# Editing a minibinder against SsrA-binding protein

The target is SsrA-binding protein from Symbiobacterium thermophilum.

Target sequence: MARAKAEIQPVAENRKARHDYFVEETYEAGIVLVGSEVKSCRAGRVNLRDAYAQIKDGEIFLLNCHISPFEQANRFNHEPLRPRKLLMHKSEIHRLYGKVREKGFTLVPLRLYFNQKGKVKVELALAKGKRAYDKRDDIAAREAKREMARALRGRYDD

Starting binder sequence: EFFFPKGLSRDEFEREAERIARRISQGLEHFFGEDDIEDLRAFIYLLRLYGLLSDPRFRRLYDQAERLLDRYERERRRRQ

In silico complex, binder last:
């Protein structure tokens, strides 16, 4: 098997998230892992099904991402569900914070992979739940916002 | 890379921290790419995670790295 330096190695996909959400935007983020977690990622022992990201104090964290213990790292194994810092520019985090405050938006990981430099990356989605789409109050709020935006467009230059 | 194995000894992490400190000292005068900035963000977070900021050497490195990251972010915004 011949390998080029540009080869990407998949680790995990969040098929449930792609089914349950409308994906508005995607971002690539780094992730801070410890060595036993990196080894488990190489073995594909990652579950993203219930994972999501939250922004706290200008930092962004991946929560509920299950990375199984690595048997050979017995003495210094990790807690499988520990929060993990994502690595993004501060301006991107600030922008996402503003957008996540809108009703129905959440941050969900779509996949984890090793890039061509051997770093673990997270494809992070700004996404809106399909089930929340049916809520009457949300529909009314969007219509009110749309009407306000329409009224302001004649005076607004951005 | 920032994939520190679980079980890295304090001495091993300190050697990696010294390597990173040399790059920070030189990198103010050299180009930093996106990978270097990402490595630096991971480094300062690991210093907190491992509880190493009580050591004055690592505290100084942390403060220096924070300043470099703030400068990089400001320069990045100006270029946009």
């Amino acid at each position: 098997m011949a390998r080029a330096k540009a080869e990407i190695q998949p680790v995990a996909e969040n098929r449930k998230a792609r089914h349950d959400y409308f994906v508005e935007e995607t971002y690539e983020a780094g992730i801070v892992l410890v060595g036993s977690e990196v080894k488990s990622c190489r073995a594909g022992r990652v579950n993203l099904r219930d994972a999501y990201a939250q922004i706290k104090d200008g930092e962004i964290f991946l929560l509920n991402c299950h990375i199984s213990p690595f048997e050979q790292a017995n003495r210094f194994n990790h807690e499988p569900l520990r929060p993990r810092k994502l690595l993004m520019h501060k301006s991107e985090i600030h922008r996402l914070y503003g957008k996540v405050r809108e009703k129905g938006f959440t941050l969900v990981p779509l996949r984890l992979y090793f890039n061509q430099k051997g770093k673990v990356k997270v494809e992070l989605a700004l996404a809106k739940g399909k089930r929340a789409y049916d809520k009457r109050d949300d529909i009314a709020a969007r219509e009110a916002k749309r009407e306000m935006a329409r009224a302001l467009r004649g005076r607004y230059d951005d | 890379e920032f994939f520190f194995p679980k079980g890295l000894s304090r001495d091993e992490f300190e050697r990696e921290a010294e390597r990173i400190a040399r790059r920070i000292s030189q990198g103010l005068e050299h180009f930093f790419g996106e990978d270097d900035i990402e490595d630096l963000r991971a480094f300062i977070y690991l210093l907190r995670l491992y509880g190493l900021l009580s050591d004055p050497r690592f505290r100084r490195l942390y403060d220096q790295a924070e300043r470099l990251l703030d400068r990089y972010e400001r320069e990045r915004r100006r270029r946009q």

All structures and binding effects described here are computed rather than measured.

## Round 1: Leu8 to Ala

Predicted affinity after editing the binder's loop residue Leu8 to Ala stands above that of the starting design. Neither side chain holds a steady contact with the target, so the interface does not explain the gain. This variant becomes the baseline, the best design so far.

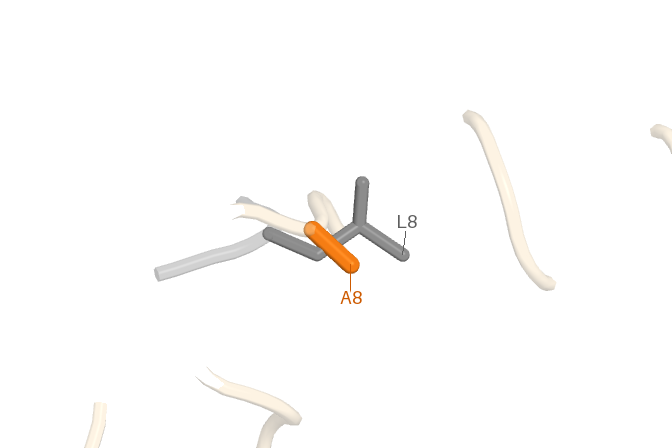
Leu8 to Ala, with the old side chain gray and the new one orange; target residues, blue in other close-ups, are too distant to appear. Here and below, any dashes link polar atoms that lie close in one sampled model; the description keeps to bonds found in a majority of the models.

## Round 2: Tyr45 to Ser

Carrying Tyr45 to Ser in helix 2, the binder is predicted to be severely impaired relative to the baseline. The tyrosine rests against target Val32 and Lys85, whereas the serine variant cannot be placed reliably. Serine is probably too small to replace the ring's broad packing surface. Tyr45 stays.

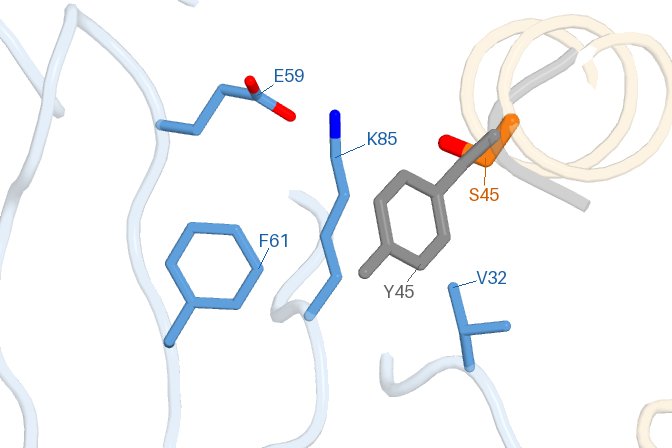
Tyr45 to Ser, overlaid on the earlier pose, with target Val32, Glu59, Phe61 and Lys85.

## Round 3: Phe32 to Met

The binding prediction for Phe32 to Met, in a binder loop, is a gain. Neither residue engages the target consistently, but the binder shifts its pose, so the benefit may be indirect. Met32 joins the baseline.

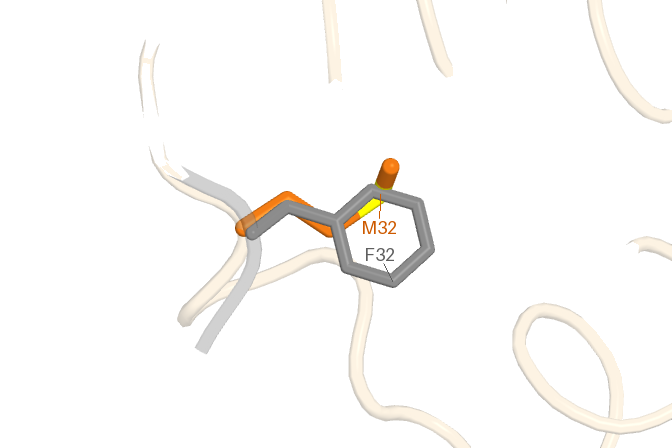
Phe32 to Met, with no target residue near enough to draw.

## Round 4: Lys6 to Gln

Modelled affinity after the loop edit Lys6 to Gln exceeds that of the baseline. Lysine only grazes target Phe76. In a shifted pose, glutamine hydrogen-bonds to the backbone of target Ile31 and Val120 and nestles against Leu33, Val38, Lys119 and Val120. Its neutral amide, both a donor and an acceptor, plausibly suits this largely nonpolar site better than a charge.

Binder Gly7 also gains a backbone hydrogen bond with target Gly35, and binder Arg41 gains hydrogen bonds to target His89 and the Met88 backbone. Gln6 is carried forward.

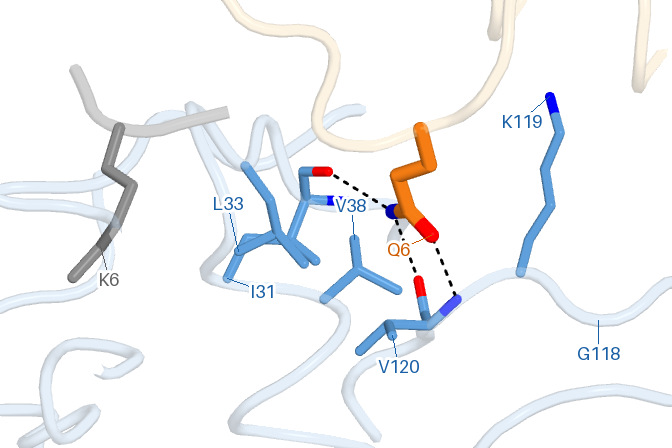
Lys6 to Gln, with the old binder overlaid on the new pose near target Ile31, Leu33, Val38, Lys119 and Val120.

## Round 5: Glu34 to Asp

With Glu34 to Asp in helix 2, the binder is unchanged in predicted binding. The shorter acid gives up a hydrogen bond to target His89 and only brushes it, suggesting that this bond is dispensable. The baseline keeps Glu34.

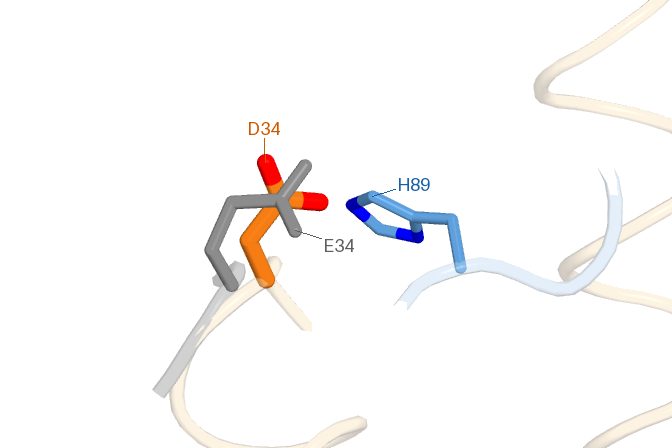
Glu34 to Asp beside target His89.

## Round 6: Gln6 to Tyr

The computed result for Gln6 to Tyr is a loss in binding. This loop position forfeits its hydrogen bonds to the backbone of target Ile31 and Val120, retaining only a glancing contact with Val38. The ring probably cannot fit where the slender amide does. Gln6 stays.

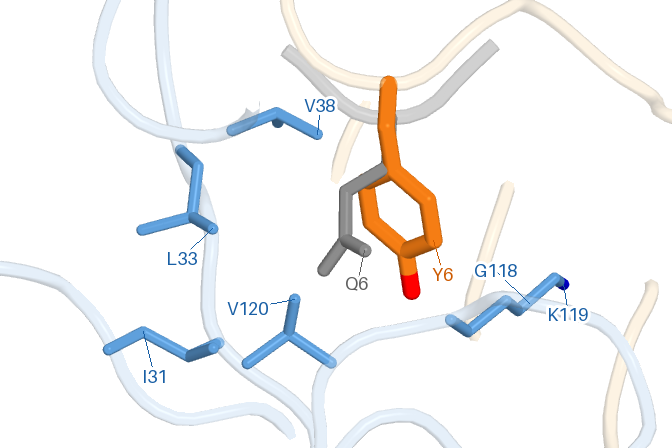
Gln6 to Tyr with target Ile31, Leu33, Val38, Lys119 and Val120.

## Round 7: Phe58 to Tyr

Predicted affinity after Phe58 to Tyr, in helix 3, falls below that of the baseline. Neither ring makes a lasting target contact. Among other changes, binder Gln6 loses its packing against target Val38, so the added hydroxyl may act indirectly by disturbing the binder's own structure. The edit is dropped.

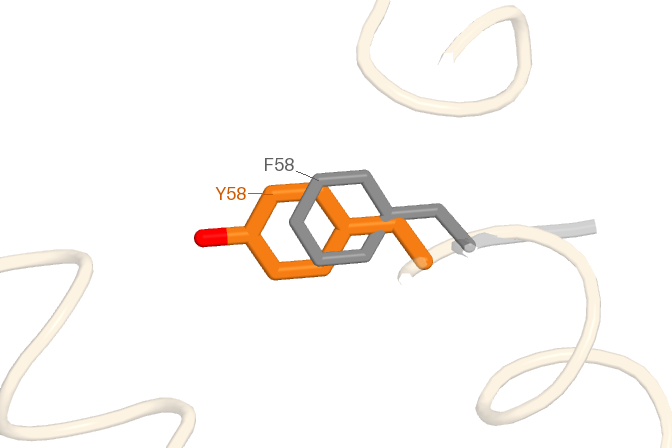
Phe58 to Tyr, with no target residue within drawing range.

## Round 8: Arg41 to Gln

Carrying Arg41 to Gln in helix 2, the binder is expected to bind about as well as the baseline. Arginine lies against target Met88 and His89 and hydrogen-bonds to both, while glutamine keeps only the bond to the Met88 backbone. The positive charge therefore appears unnecessary. Arg41 remains in the baseline.

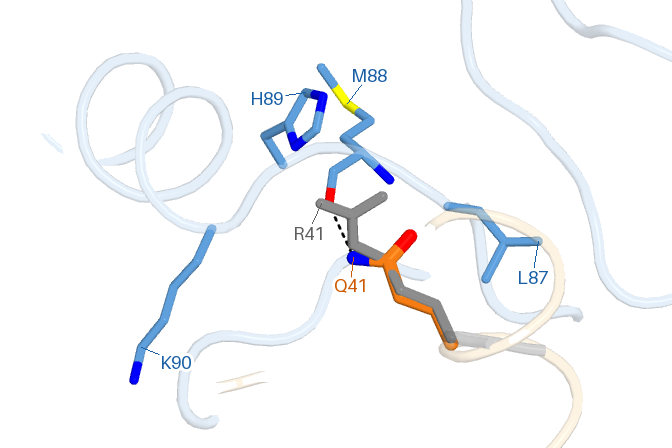
Arg41 to Gln beside target Leu87, Met88, His89 and Lys90.

## Round 9: Ala42 to Leu

The binding prediction for Ala42 to Leu, in helix 2, is a large loss. Alanine sits against target Leu87, and leucine reaches Val32 as well. However, binder Tyr45 loses contact with target Phe61, and binder Leu46 with target Val32. The extra bulk seems to displace its neighbours from a closely fitted hydrophobic patch. Ala42 is retained.

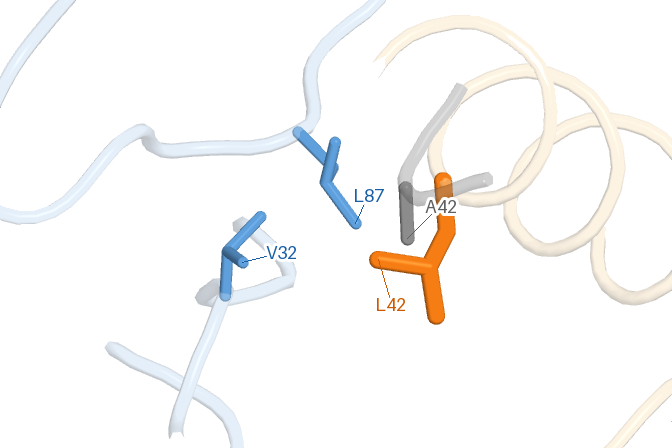
Ala42 to Leu with target Val32 and Leu87.

## Round 10: Arg48 to Tyr

Computed affinity after Arg48 to Tyr, in helix 2, stands below that of the baseline. Arginine forms a salt bridge with target Glu59 despite the nearby positive charge of target Lys85, while tyrosine finds no steady partner. The bridge apparently outweighs that repulsion. Arg48 stays.

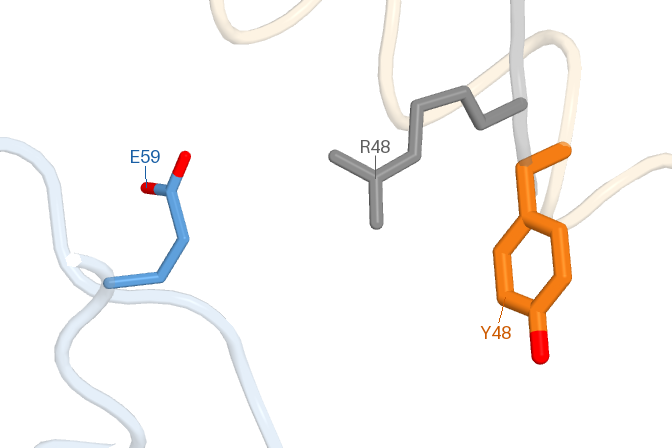
Arg48 to Tyr near target Glu59.

## Round 11: Glu73 to Lys

With Glu73 to Lys in helix 3, the binder is strongly impaired in predicted binding. Glutamate lies along target Lys90 and hydrogen-bonds to its backbone. Lysine holds neither contact, and binder Ala42 also parts from target Leu87. Repulsion between the two lysines is a likely cause. The edit is discarded.

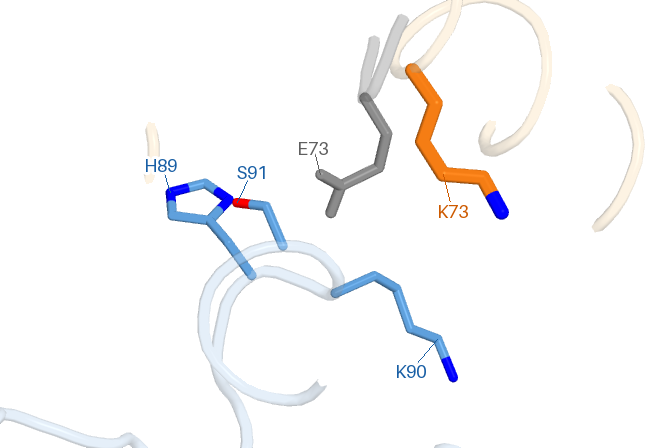
Glu73 to Lys with target His89, Lys90 and Ser91.

## Round 12: Arg41 to Phe

The modelled outcome of Arg41 to Phe is a large loss in binding. Contacts from this helix 2 position to target Met88 and His89 give way to a faint touch on Leu87, and binder Glu73 loses its bond to the target Lys90 backbone. Since glutamine is tolerated, the site seems to accept flexible polar side chains but not a rigid nonpolar ring. Arg41 stays.

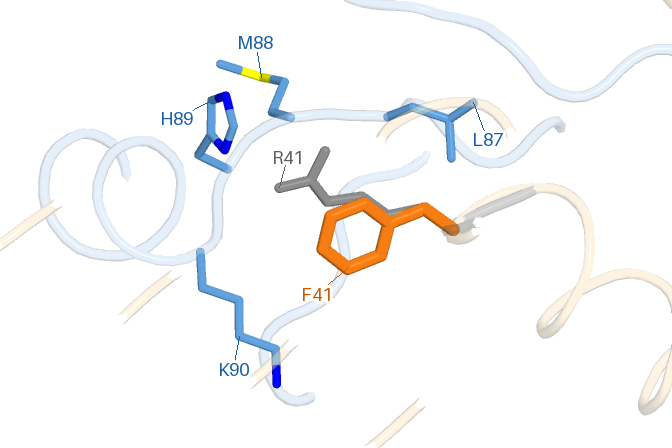
Arg41 to Phe beside target Leu87, Met88, His89 and Lys90.

## Round 13: Glu1 to Asp

Predicted affinity after Glu1 to Asp, at the binder's N terminus, is level with the baseline. A marginal contact with target Lys119 disappears. Binder Arg41 also loses its hydrogen bonds to target Met88 and His89, suggesting that their loss alone does not explain the setbacks in other rounds. Glu1 is kept.

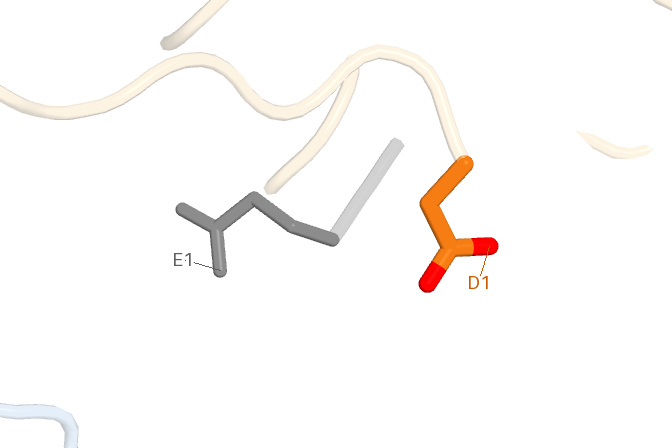
Glu1 to Asp, with the old binder overlaid on the new pose and no target residue close enough to show.

## Round 14: Ala8 to Leu

Carrying Ala8 to Leu, which restores the starting loop residue, the binder is essentially unchanged in computed binding. Alanine skims target Leu33, Val34 and Gly35. Leucine makes a backbone hydrogen bond with Gly35, while binder Gln6 loses some packing. These changes may offset each other, and alanine's earlier advantage appears to depend on context. The baseline keeps Ala8.

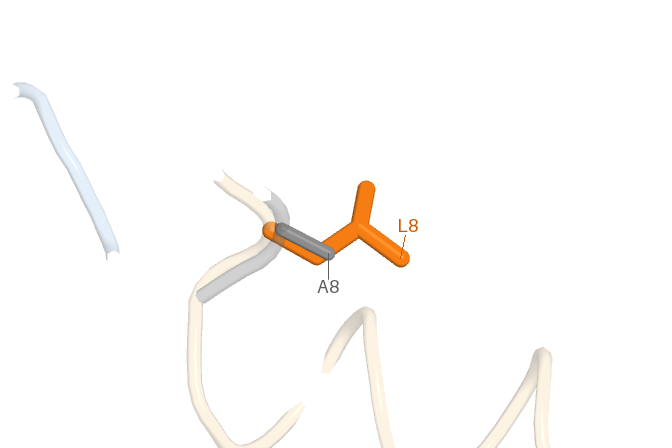
Ala8 to Leu, with no target residue near enough to draw.

## Round 15: Tyr50 to Val

The binding prediction for Tyr50 to Val, in helix 2, is a large loss. Tyrosine leans on target Val34, and the valine variant has no dependable binding pose. Short, branched valine may fail to reach that surface, and it is also less suited to a helix. Tyr50 stays.

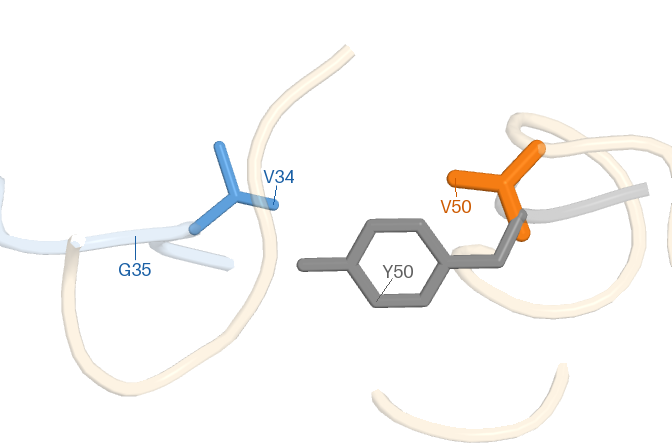
Tyr50 to Val, overlaid on the earlier pose, with target Val34 and Gly35.

## Round 16: Arg76 to Glu

Expected affinity after Arg76 to Glu, in helix 3, roughly matches the baseline. Arginine hydrogen-bonds to target His89 and Ser91, whereas glutamate scarcely reaches His89. Tolerance of a charge reversal suggests that these bonds contribute little. The edit is not carried forward.

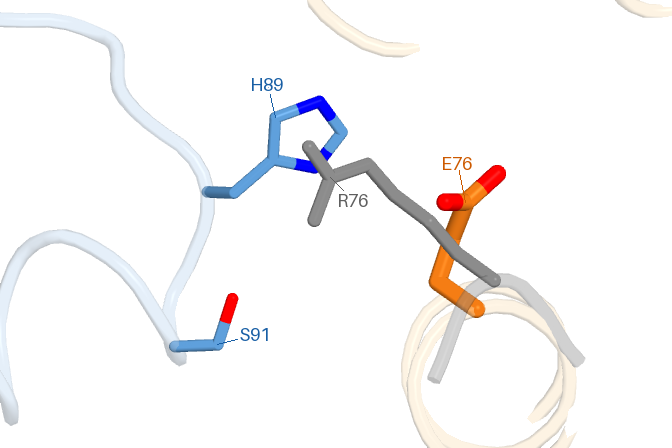
Arg76 to Glu near target His89 and Ser91.

## Round 17: Gln6 to Met

With the loop edit Gln6 to Met, the binder is predicted to bind more weakly than the baseline. Methionine rests on target Gly35 instead of bonding to the backbone of Ile31 and Val120. Because it resembles glutamine in size, this result and that for tyrosine point to the amide as the useful feature. Gln6 stays.

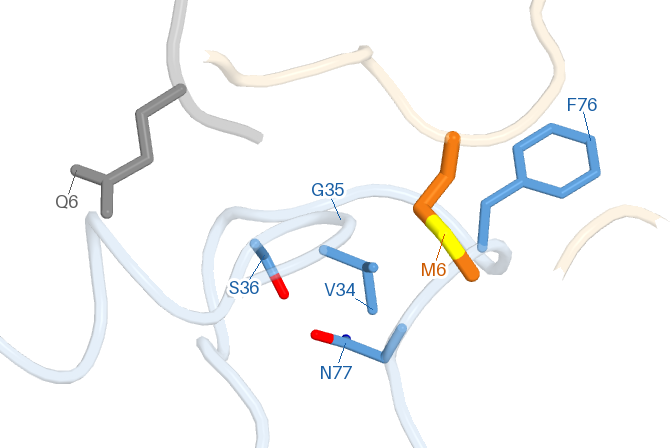
Gln6 to Met, with the old binder overlaid on the new pose near target Val34, Gly35, Ser36, Phe76 and Asn77.

## The final design and what the target favors

The best design combines Leu8 to Ala, Phe32 to Met and Lys6 to Gln. Its predicted binding is far better than that of the starting design, and its interface is modelled with confidence.

Final binder sequence: EFFFPQGASRDEFEREAERIARRISQGLEHFMGEDDIEDLRAFIYLLRLYGLLSDPRFRRLYDQAERLLDRYERERRRRQ

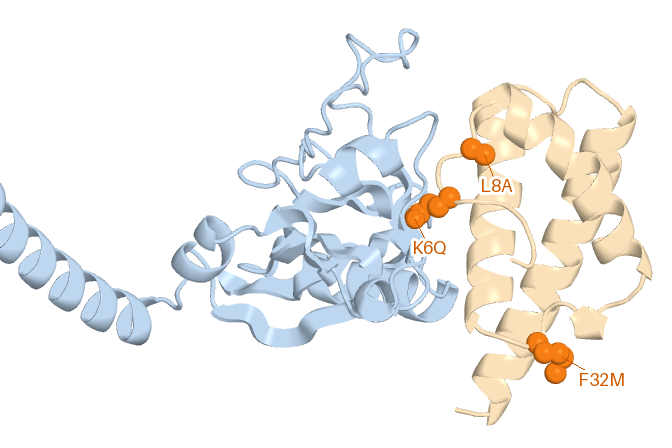
The final complex, with the target pale blue, the binder pale orange and the side chains that differ from the start as orange spheres.

The predictions favor close packing of helix 2 against target Val32, Val34, Phe61 and Leu87, with large aromatic side chains at binder positions 45 and 50 and a small one at 42. They also favor glutamine at binder position 6 to bond with the target backbone, and a flexible polar residue at 41.

Complementary charges are preferred around this patch, with binder Arg48 facing target Glu59 and binder Glu73 beside target Lys90. Binder Asp35, Glu38, Asp39 and Asp70 also pair with target lysines, although no round tests them. Binder positions 1, 34 and 76 tolerate the edits tried.

The predictions argue most strongly against shrinking the binder's Tyr45 or Tyr50, enlarging Ala42, placing a nonpolar ring at 41 or putting a positive charge at 73.